# Design review of an antibody Fv against a SecDF P1 head subdomain protein

The antibody covered a patch of strands and adjoining loops on a SecDF P1 head subdomain domain-containing protein from Burkholderiales. The strands presented a mix of charged and nonpolar side chains, mainly to the heavy chain, while the loops met both chains.

Target sequence: MIGLIAGFALTCSVAAHAETVRIPVQSAAVAHDDVTNQDFVDVKLTPEGQRNLAAFTRDRVGKMIHIRADDVMLTSPTVMSPIEGGALRLSPGVDGFGGMSAQQIAQRLSTGSTINVSDDK

Starting Fv: VH: EVQLVQSGAEVKKPGASVKVSCKASGYDIDFFYMHWVRQAPGQGLEWIGYIDPSQGSTTYRRKFQGRVTMTADTSTSTVYMELSSLRSEDTAVYYCARSEFNSFALAYWGQGTLVTVSS VL: DVQVTQSPSSLSASVGDRVTITCRSSQSVLTGDGKNLLSWYLHKPGKAPQLLIYEASKRASGVPDRFSGSGSGTDFTLTISSLQPEDFATYYCQQGSNGHLTFGQGTKVEIK

Predicted structure:
């Protein structure tokens, strides 16, 4: 144990470490919602991706998570409940998907791709 | 284009169970929660719970824990809600309604299913 | 549990009136990503509820611009700037910030 922030102790402590999980993607497609008039990206996960995201989100209800493709931050939703299904809808933020269109994201998230989900930032 | 079509009205006796279906079309149910909301005569809207159809995981309002079971059949794009040990106060119109995983705005609703519980 | 209270429970109004309905949540509905998960619905007998406003202030597609929502945290307002004949209905607010949904008790808007 190493403490780096304790001004009263000579021992080191472990800094909070950001966790990042890799989420293998089976496929992705653009979906349009007529009610909000927005384009979304619907991602189907591999069985491994499903397990990884479920494990990551089980203890993070109420927390913000950050979803990236190729280091581009796509969206940063709050976990409202554990994401245990094999399906993930990516919603655009105020500036869209980090400067990319939903179509560009769906193309990047083809078979064999990976998204990264972290709890830092 | 999104449609949620529910099963027909039901009349039940106290102590029985009812199972209401909600068939979705125009979208892939794996990407959305399906909620159930009811309205008893002269009352407001009451949320019952939701299911994630892609995994079958559910979240129920505490009041309904132990009496409600929600299931999904993704091959037919159909979600079910079963309410057991029916009482007269369970008389209501039952709605299914769709929300996204990270939003709880109910943009699409079924037509409603009247369930009447009478002696 | 989060409680949601609307005011008033009912009101009488004439076509052309400005109508204001308030909604108070017992806990903040603001999420960590800065969204207020508070929605407004219109409900008429014999019909399914209709989403009017989501995320406190965003109008659903096809909803007339006489409907507007405002507020943040715990206190929210639905405004109908000029009431039309089709607007006589019961209105509900709904929070969804804690993975459970809570509806307000409803506000019945009746013709005077």
């Amino acid at each position: 144990m190493i403490g780096l922030i304790a001004g009263f102790a000579l021992t080191c402590s472990v800094a909070a470490h950001a966790e990042t999980v890799r989420i293998p993607v089976q496929s992705a497609a653009v979906a349009h919602d007529d009610v909000t008039n927005q384009d979304f990206v619907d991602v189907k996960l591999t069985p491994e991706g499903q397990r990884n995201l479920a494990a990551f989100t089980r203890d993070r209800v109420g927390k913000m998570i950050h979803i990236r493709a190729d280091d581009v931050m796509l969206t940063s939703p709050t976990v409202m409940s554990p994401i245990e299904g094999g399906a993930l809808r990516l919603s655009p933020g105020v500036d869209g998907f980090g400067g990319m269109s939903a179509q560009q994201i769906a193309q990047r998230l083809s078979t064999g791709s990976t998204i990264n989900v972290s709890d830092d930032k | 284009e999104v449609q949620l079509v529910q099963s027909g009205a039901e009349v039940k006796k106290p102590g029985a169970s009812v199972k209401v279906s909600c068939k979705a079309s125009g979208y892939d149910i794996d990407f959305f929660y399906m909620h159930w909301v009811r309205q008893a005569p002269g009352q407001g809207l009451e949320w019952i719970g939701y299911i994630d159809p892609s995994q079958g995981s559910t979240t129920y309002r505490r009041k309904f824990q132990g009496r409600v079971t929600m299931t999904a059949d993704t091959s037919t794009s159909t979600v079910y809600m079963e309410l057991s040990s029916l009482r007269s106060e369970d008389t209501a119109v039952y709605y299914c309604a769709r929300s996204e995983f990270n939003s709880f705005a109910l943009a699409y609703w079924g037509q409603g299913t009247l369930v009447t519980v009478s002696s | 549990d989060v409680q949601v209270t609307q005011s008033p429970s009912s009101l009488s109004a004439s076509v052309g009136d400005r109508v204001t309905i308030t909604c108070r949540s017992s806990q903040s509905v603001l999420t960590g990503d800065g969204k207020n998960l508070l929605s407004w619905y219109l409900h008429k007998p014999g019909k399914a509820p209709q989403l009017l406003i989501y995320e406190a202030s965003k109008r659903a597609s096809g909803v007339p611009d006489r409907f507007s929502g405002s507020g943040s945290g715990t206190d929210f307002t639905l405004t109908i700037s000029s009431l039309q004949p089709e607007d006589f209905a019961t209105y509900y607010c709904q929070q969804g910030s804690n993975g459970h949904l809570t509806f307000g008790q409803g506000t019945k808007v009746e013709i005077k």

Residues are numbered sequentially along each chain, not by an antibody scheme. All structures and binding effects were predicted by computation, and none was measured. Each trial made one change to the template, meaning the best design up to that point.

## Trial 1: light-chain S61R

Light-chain S61R, in CDR-L2, was predicted to be deleterious. The serine had hydrogen-bonded to the backbones of target D34 and V35 and rested against V35. The arginine variant could not be placed reliably, so poor accommodation of its long, charged side chain is only a possible explanation.

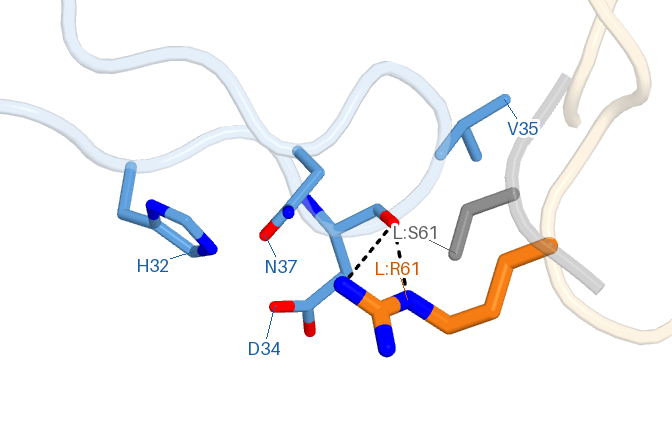
Light-chain S61R is shown with the old side chain in gray, the new one in orange and target H32, D34, V35 and N37 in blue. Only one of the repeated predictions is pictured each time, with dashes for its possible hydrogen bonds; the text follows the consensus of the predictions, so the two can differ.

## Trial 2: light-chain G99R

The CDR-L3 change G99R underperformed the template in silico. The glycine had only grazed target M80. Modelling gave no dependable arrangement for the arginine variant, which left the cause unclear, and the starting design remained the template.

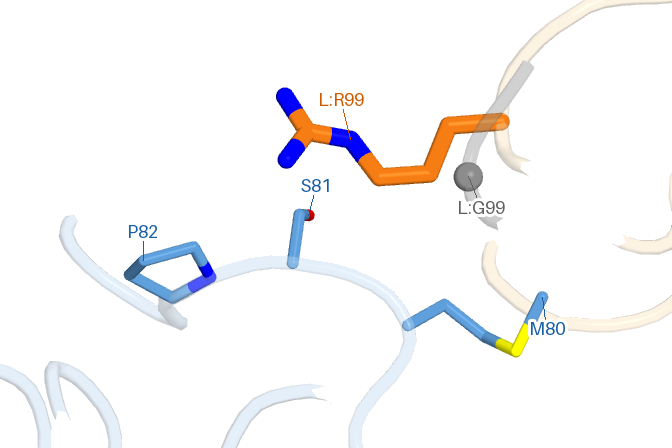
Light-chain G99R is shown near target M80, S81 and P82.

## Trial 3: heavy-chain Q55S

With Q55S in CDR-H2, the Fv was predicted to bind far better. The glutamine had lain against target E84 and G85 and hydrogen-bonded to the E84 backbone. Serine kept only the packing against E84, but heavy-chain S57 gained a hydrogen bond to that residue, while heavy-chain Y33 lost its bond to target S81. The shorter side chain may have let CDR-H2 settle more favorably against this loop. The change was carried forward.

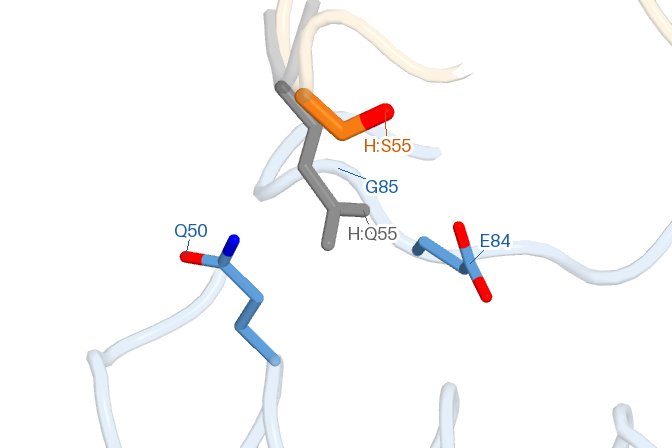
Heavy-chain Q55S is shown with target Q50, E84 and G85.

## Trial 4: heavy-chain F101Q

F101Q, in CDR-H3, outperformed the template in silico. Phenylalanine had made only marginal contact with target M80 and A87, whereas glutamine hydrogen-bonded to the A87 backbone. The bond between heavy-chain Y33 and target S81 also returned. An amide can pair with exposed strand backbone, which probably suited this spot better than a loosely engaged ring. F101Q joined Q55S in the template.

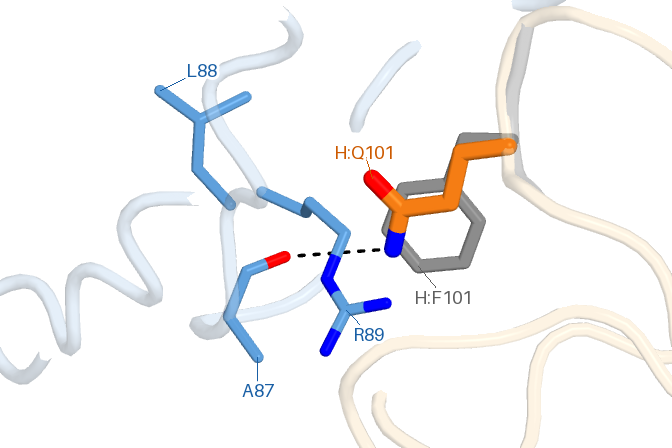
Heavy-chain F101Q is shown beside target A87, L88 and R89.

## Trial 5: heavy-chain D28R

Reversing a CDR-H1 charge with D28R was predicted to worsen binding. The aspartate had formed a salt bridge with target K44, which arginine scarcely reached. Among other shifts, light-chain S61 lost its hydrogen bond to the target D34 backbone. Replacing an attraction to lysine with a like charge was the likely cost, and the template kept its aspartate.

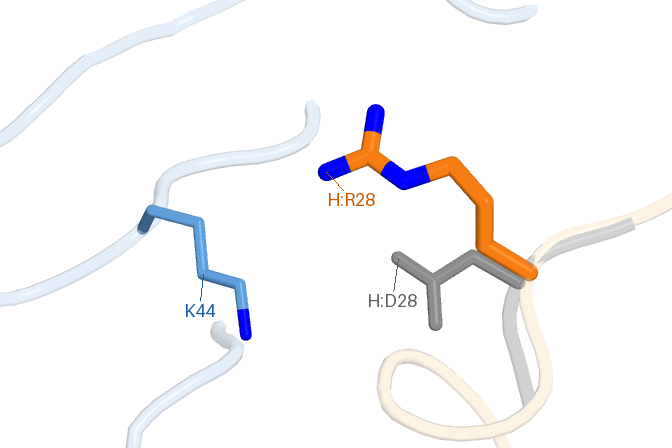
Heavy-chain D28R is shown with target K44.

## Trial 6: light-chain A60F

A60F, in CDR-L2, was predicted to be strongly deleterious. Phenylalanine packed against target V35, which alanine had only brushed. However, heavy-chain A107 lost its own contact with V35, and heavy-chain R98 lost its salt bridge to target D33. The ring appeared to gain its contact by displacing CDR-H3, and it was not retained.

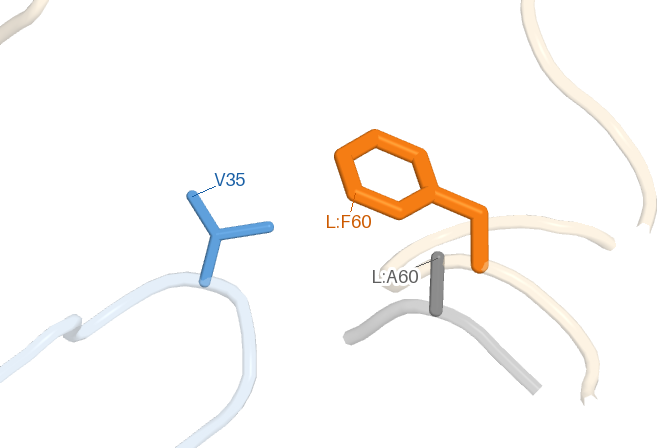
Light-chain A60F is shown next to target V35.

## Trial 7: heavy-chain F32D

The predicted effect of F32D, in CDR-H1, was neutral. Packing against target R89 gave way to a salt bridge with it. Heavy-chain Q101 and N102 also gained hydrogen bonds to the R89 backbone, and heavy-chain Y108 to the target V35 backbone. Lost packing and the cost of stripping water from polar groups may have offset these gains. The template stayed as it was.

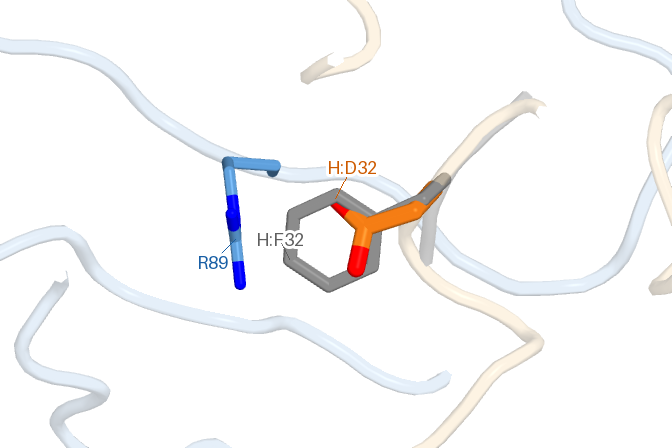
Heavy-chain F32D is shown with target R89.

## Trial 8: light-chain S61G

S61G, in CDR-L2, performed about as well as the template in silico and was not adopted. Glycine kept the backbone-to-backbone hydrogen bond with target V35 but gave up the packing there and the bond to target D34. Taken with S61R, this suggested that the serine side chain was dispensable provided the position stayed small.

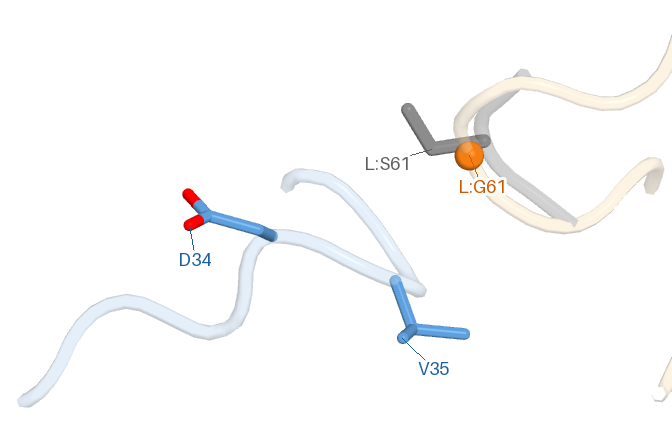
Light-chain S61G is shown beside target D34 and V35.

## Trial 9: light-chain D33L

The Fv carrying D33L in CDR-L1 was predicted to bind far worse. In the template, the aspartate touched target P77 and hydrogen-bonded to target T78. Leucine lay against target M64, S76 and P77, but the bond to T78 disappeared, as did the one from the light-chain G32 backbone. Broader nonpolar contact seemingly could not replace this polar anchoring.

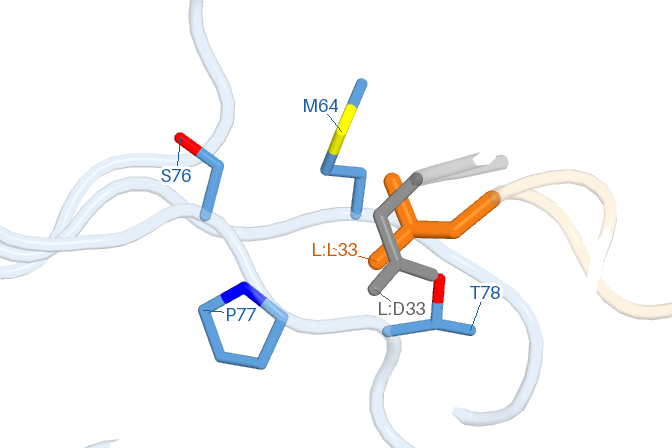
Light-chain D33L is shown with target M64, S76, P77 and T78.

## Trial 10: heavy-chain F31I

F31I, in CDR-H1, underperformed by a wide margin in silico. The ring had spanned target D42, V43, K44, A87, L88 and R89, while isoleucine reached only D42 and A87. Both side chains are hydrophobic, so the broad, flat shape that bridged the strands was probably what mattered.

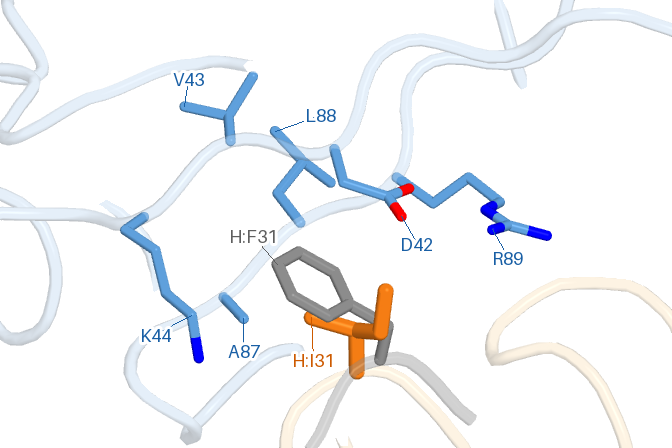
Heavy-chain F31I is shown with target D42, V43, K44, A87, L88 and R89.

## Trial 11: heavy-chain D30Y

Introducing D30Y into CDR-H1 was predicted to be highly deleterious. The aspartate had sat at the fringe of target K44 and A87, and tyrosine pressed against both, along with target G86. Despite further new contacts from heavy-chain S54 and Q101, heavy-chain D28 lost its salt bridge to K44, and heavy-chain F31 lost contact with target V43 and L88. The added bulk likely unseated more valuable neighbors.

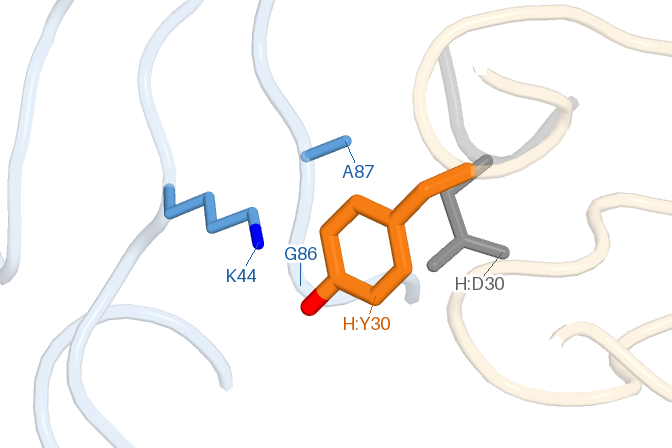
Heavy-chain D30Y is shown near target K44, G86 and A87.

## Trial 12: heavy-chain F32L

F32L, in CDR-H1, was predicted to be beneficial. Leucine rested against target R89 just as phenylalanine had, and the only other difference was a lost hydrogen bond from the light-chain G32 backbone to target T78. These contacts did not explain the gain. F32L entered the template alongside Q55S and F101Q.

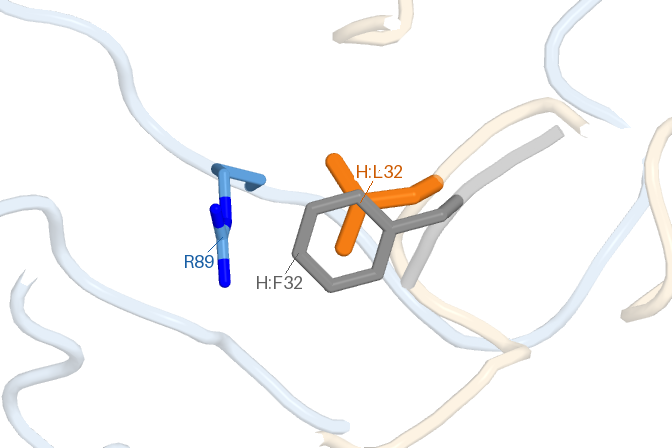
Heavy-chain F32L is shown beside target R89.

## Trial 13: heavy-chain A107G

Trimming CDR-H3 with A107G left predicted binding about the same. Alanine had sat against target V35, and glycine kept only a trace of that contact. The methyl group apparently contributed little, perhaps because heavy-chain Y108 and light-chain S61 also covered V35. The template retained alanine.

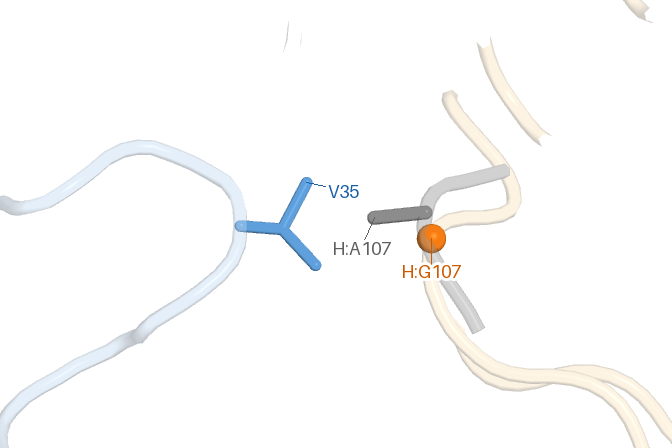
Heavy-chain A107G is shown with target V35.

## Trial 14: light-chain G99M

G99M, in CDR-L3, was predicted to be neutral. Where glycine had skimmed target M80, methionine reached target V61 and S81 to no evident advantage, and it was not kept. Because a long side chain was tolerated, the G99R result may have reflected charge or shape more than length.

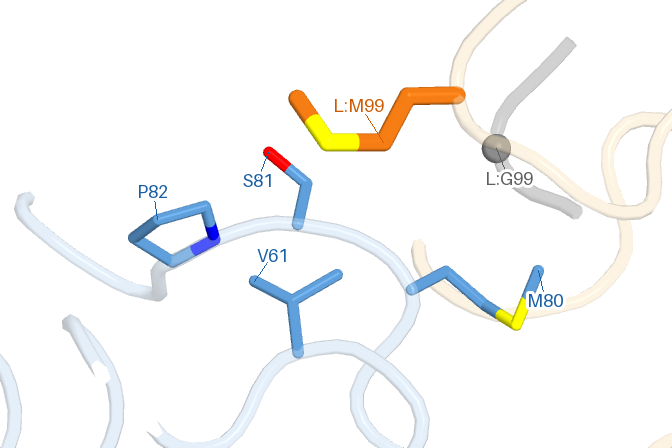
Light-chain G99M is shown with target V61, M80, S81 and P82.

## The resulting design

The best design combined heavy-chain F32L, Q55S and F101Q with an unchanged light chain. It was predicted to bind far better than the start, and its interface was modelled with confidence.

Final Fv: VH: EVQLVQSGAEVKKPGASVKVSCKASGYDIDFLYMHWVRQAPGQGLEWIGYIDPSSGSTTYRRKFQGRVTMTADTSTSTVYMELSSLRSEDTAVYYCARSEQNSFALAYWGQGTLVTVSS VL: DVQVTQSPSSLSASVGDRVTITCRSSQSVLTGDGKNLLSWYLHKPGKAPQLLIYEASKRASGVPDRFSGSGSGTDFTLTISSLQPEDFATYYCQQGSNGHLTFGQGTKVEIK

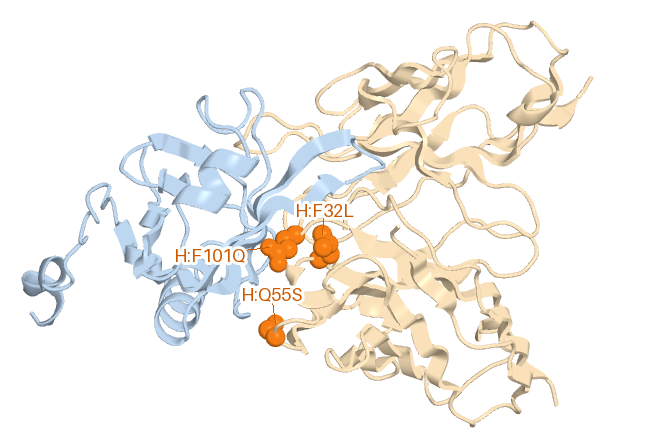
The whole final complex is shown with the target in pale blue, the binder in pale orange and the side chains that differ from the start as orange spheres.

## What this target wants from a binder

On the strands, the predictions favored an aromatic ring at heavy-chain 31, leucine at heavy-chain 32 against target R89, and glutamine at heavy-chain 101 to bond with the target A87 backbone. Near target K44, they preferred aspartate to arginine at heavy-chain 28. The final model also paired heavy-chain R98 with target D33 and heavy-chain E100 with target R89, though neither position was varied.

On the loops, they favored a small polar residue at heavy-chain 55 beside target E84, a hydrogen-bonding aspartate at light-chain 33 for target T78, and serine or glycine at light-chain 61 beside target V35.

The predictions argued against large rings at heavy-chain 30 and light-chain 60, and against arginine at light-chain 61 or 99. Extra contacts alone were a poor guide to predicted binding, especially when they came at the expense of established packing or polar anchors.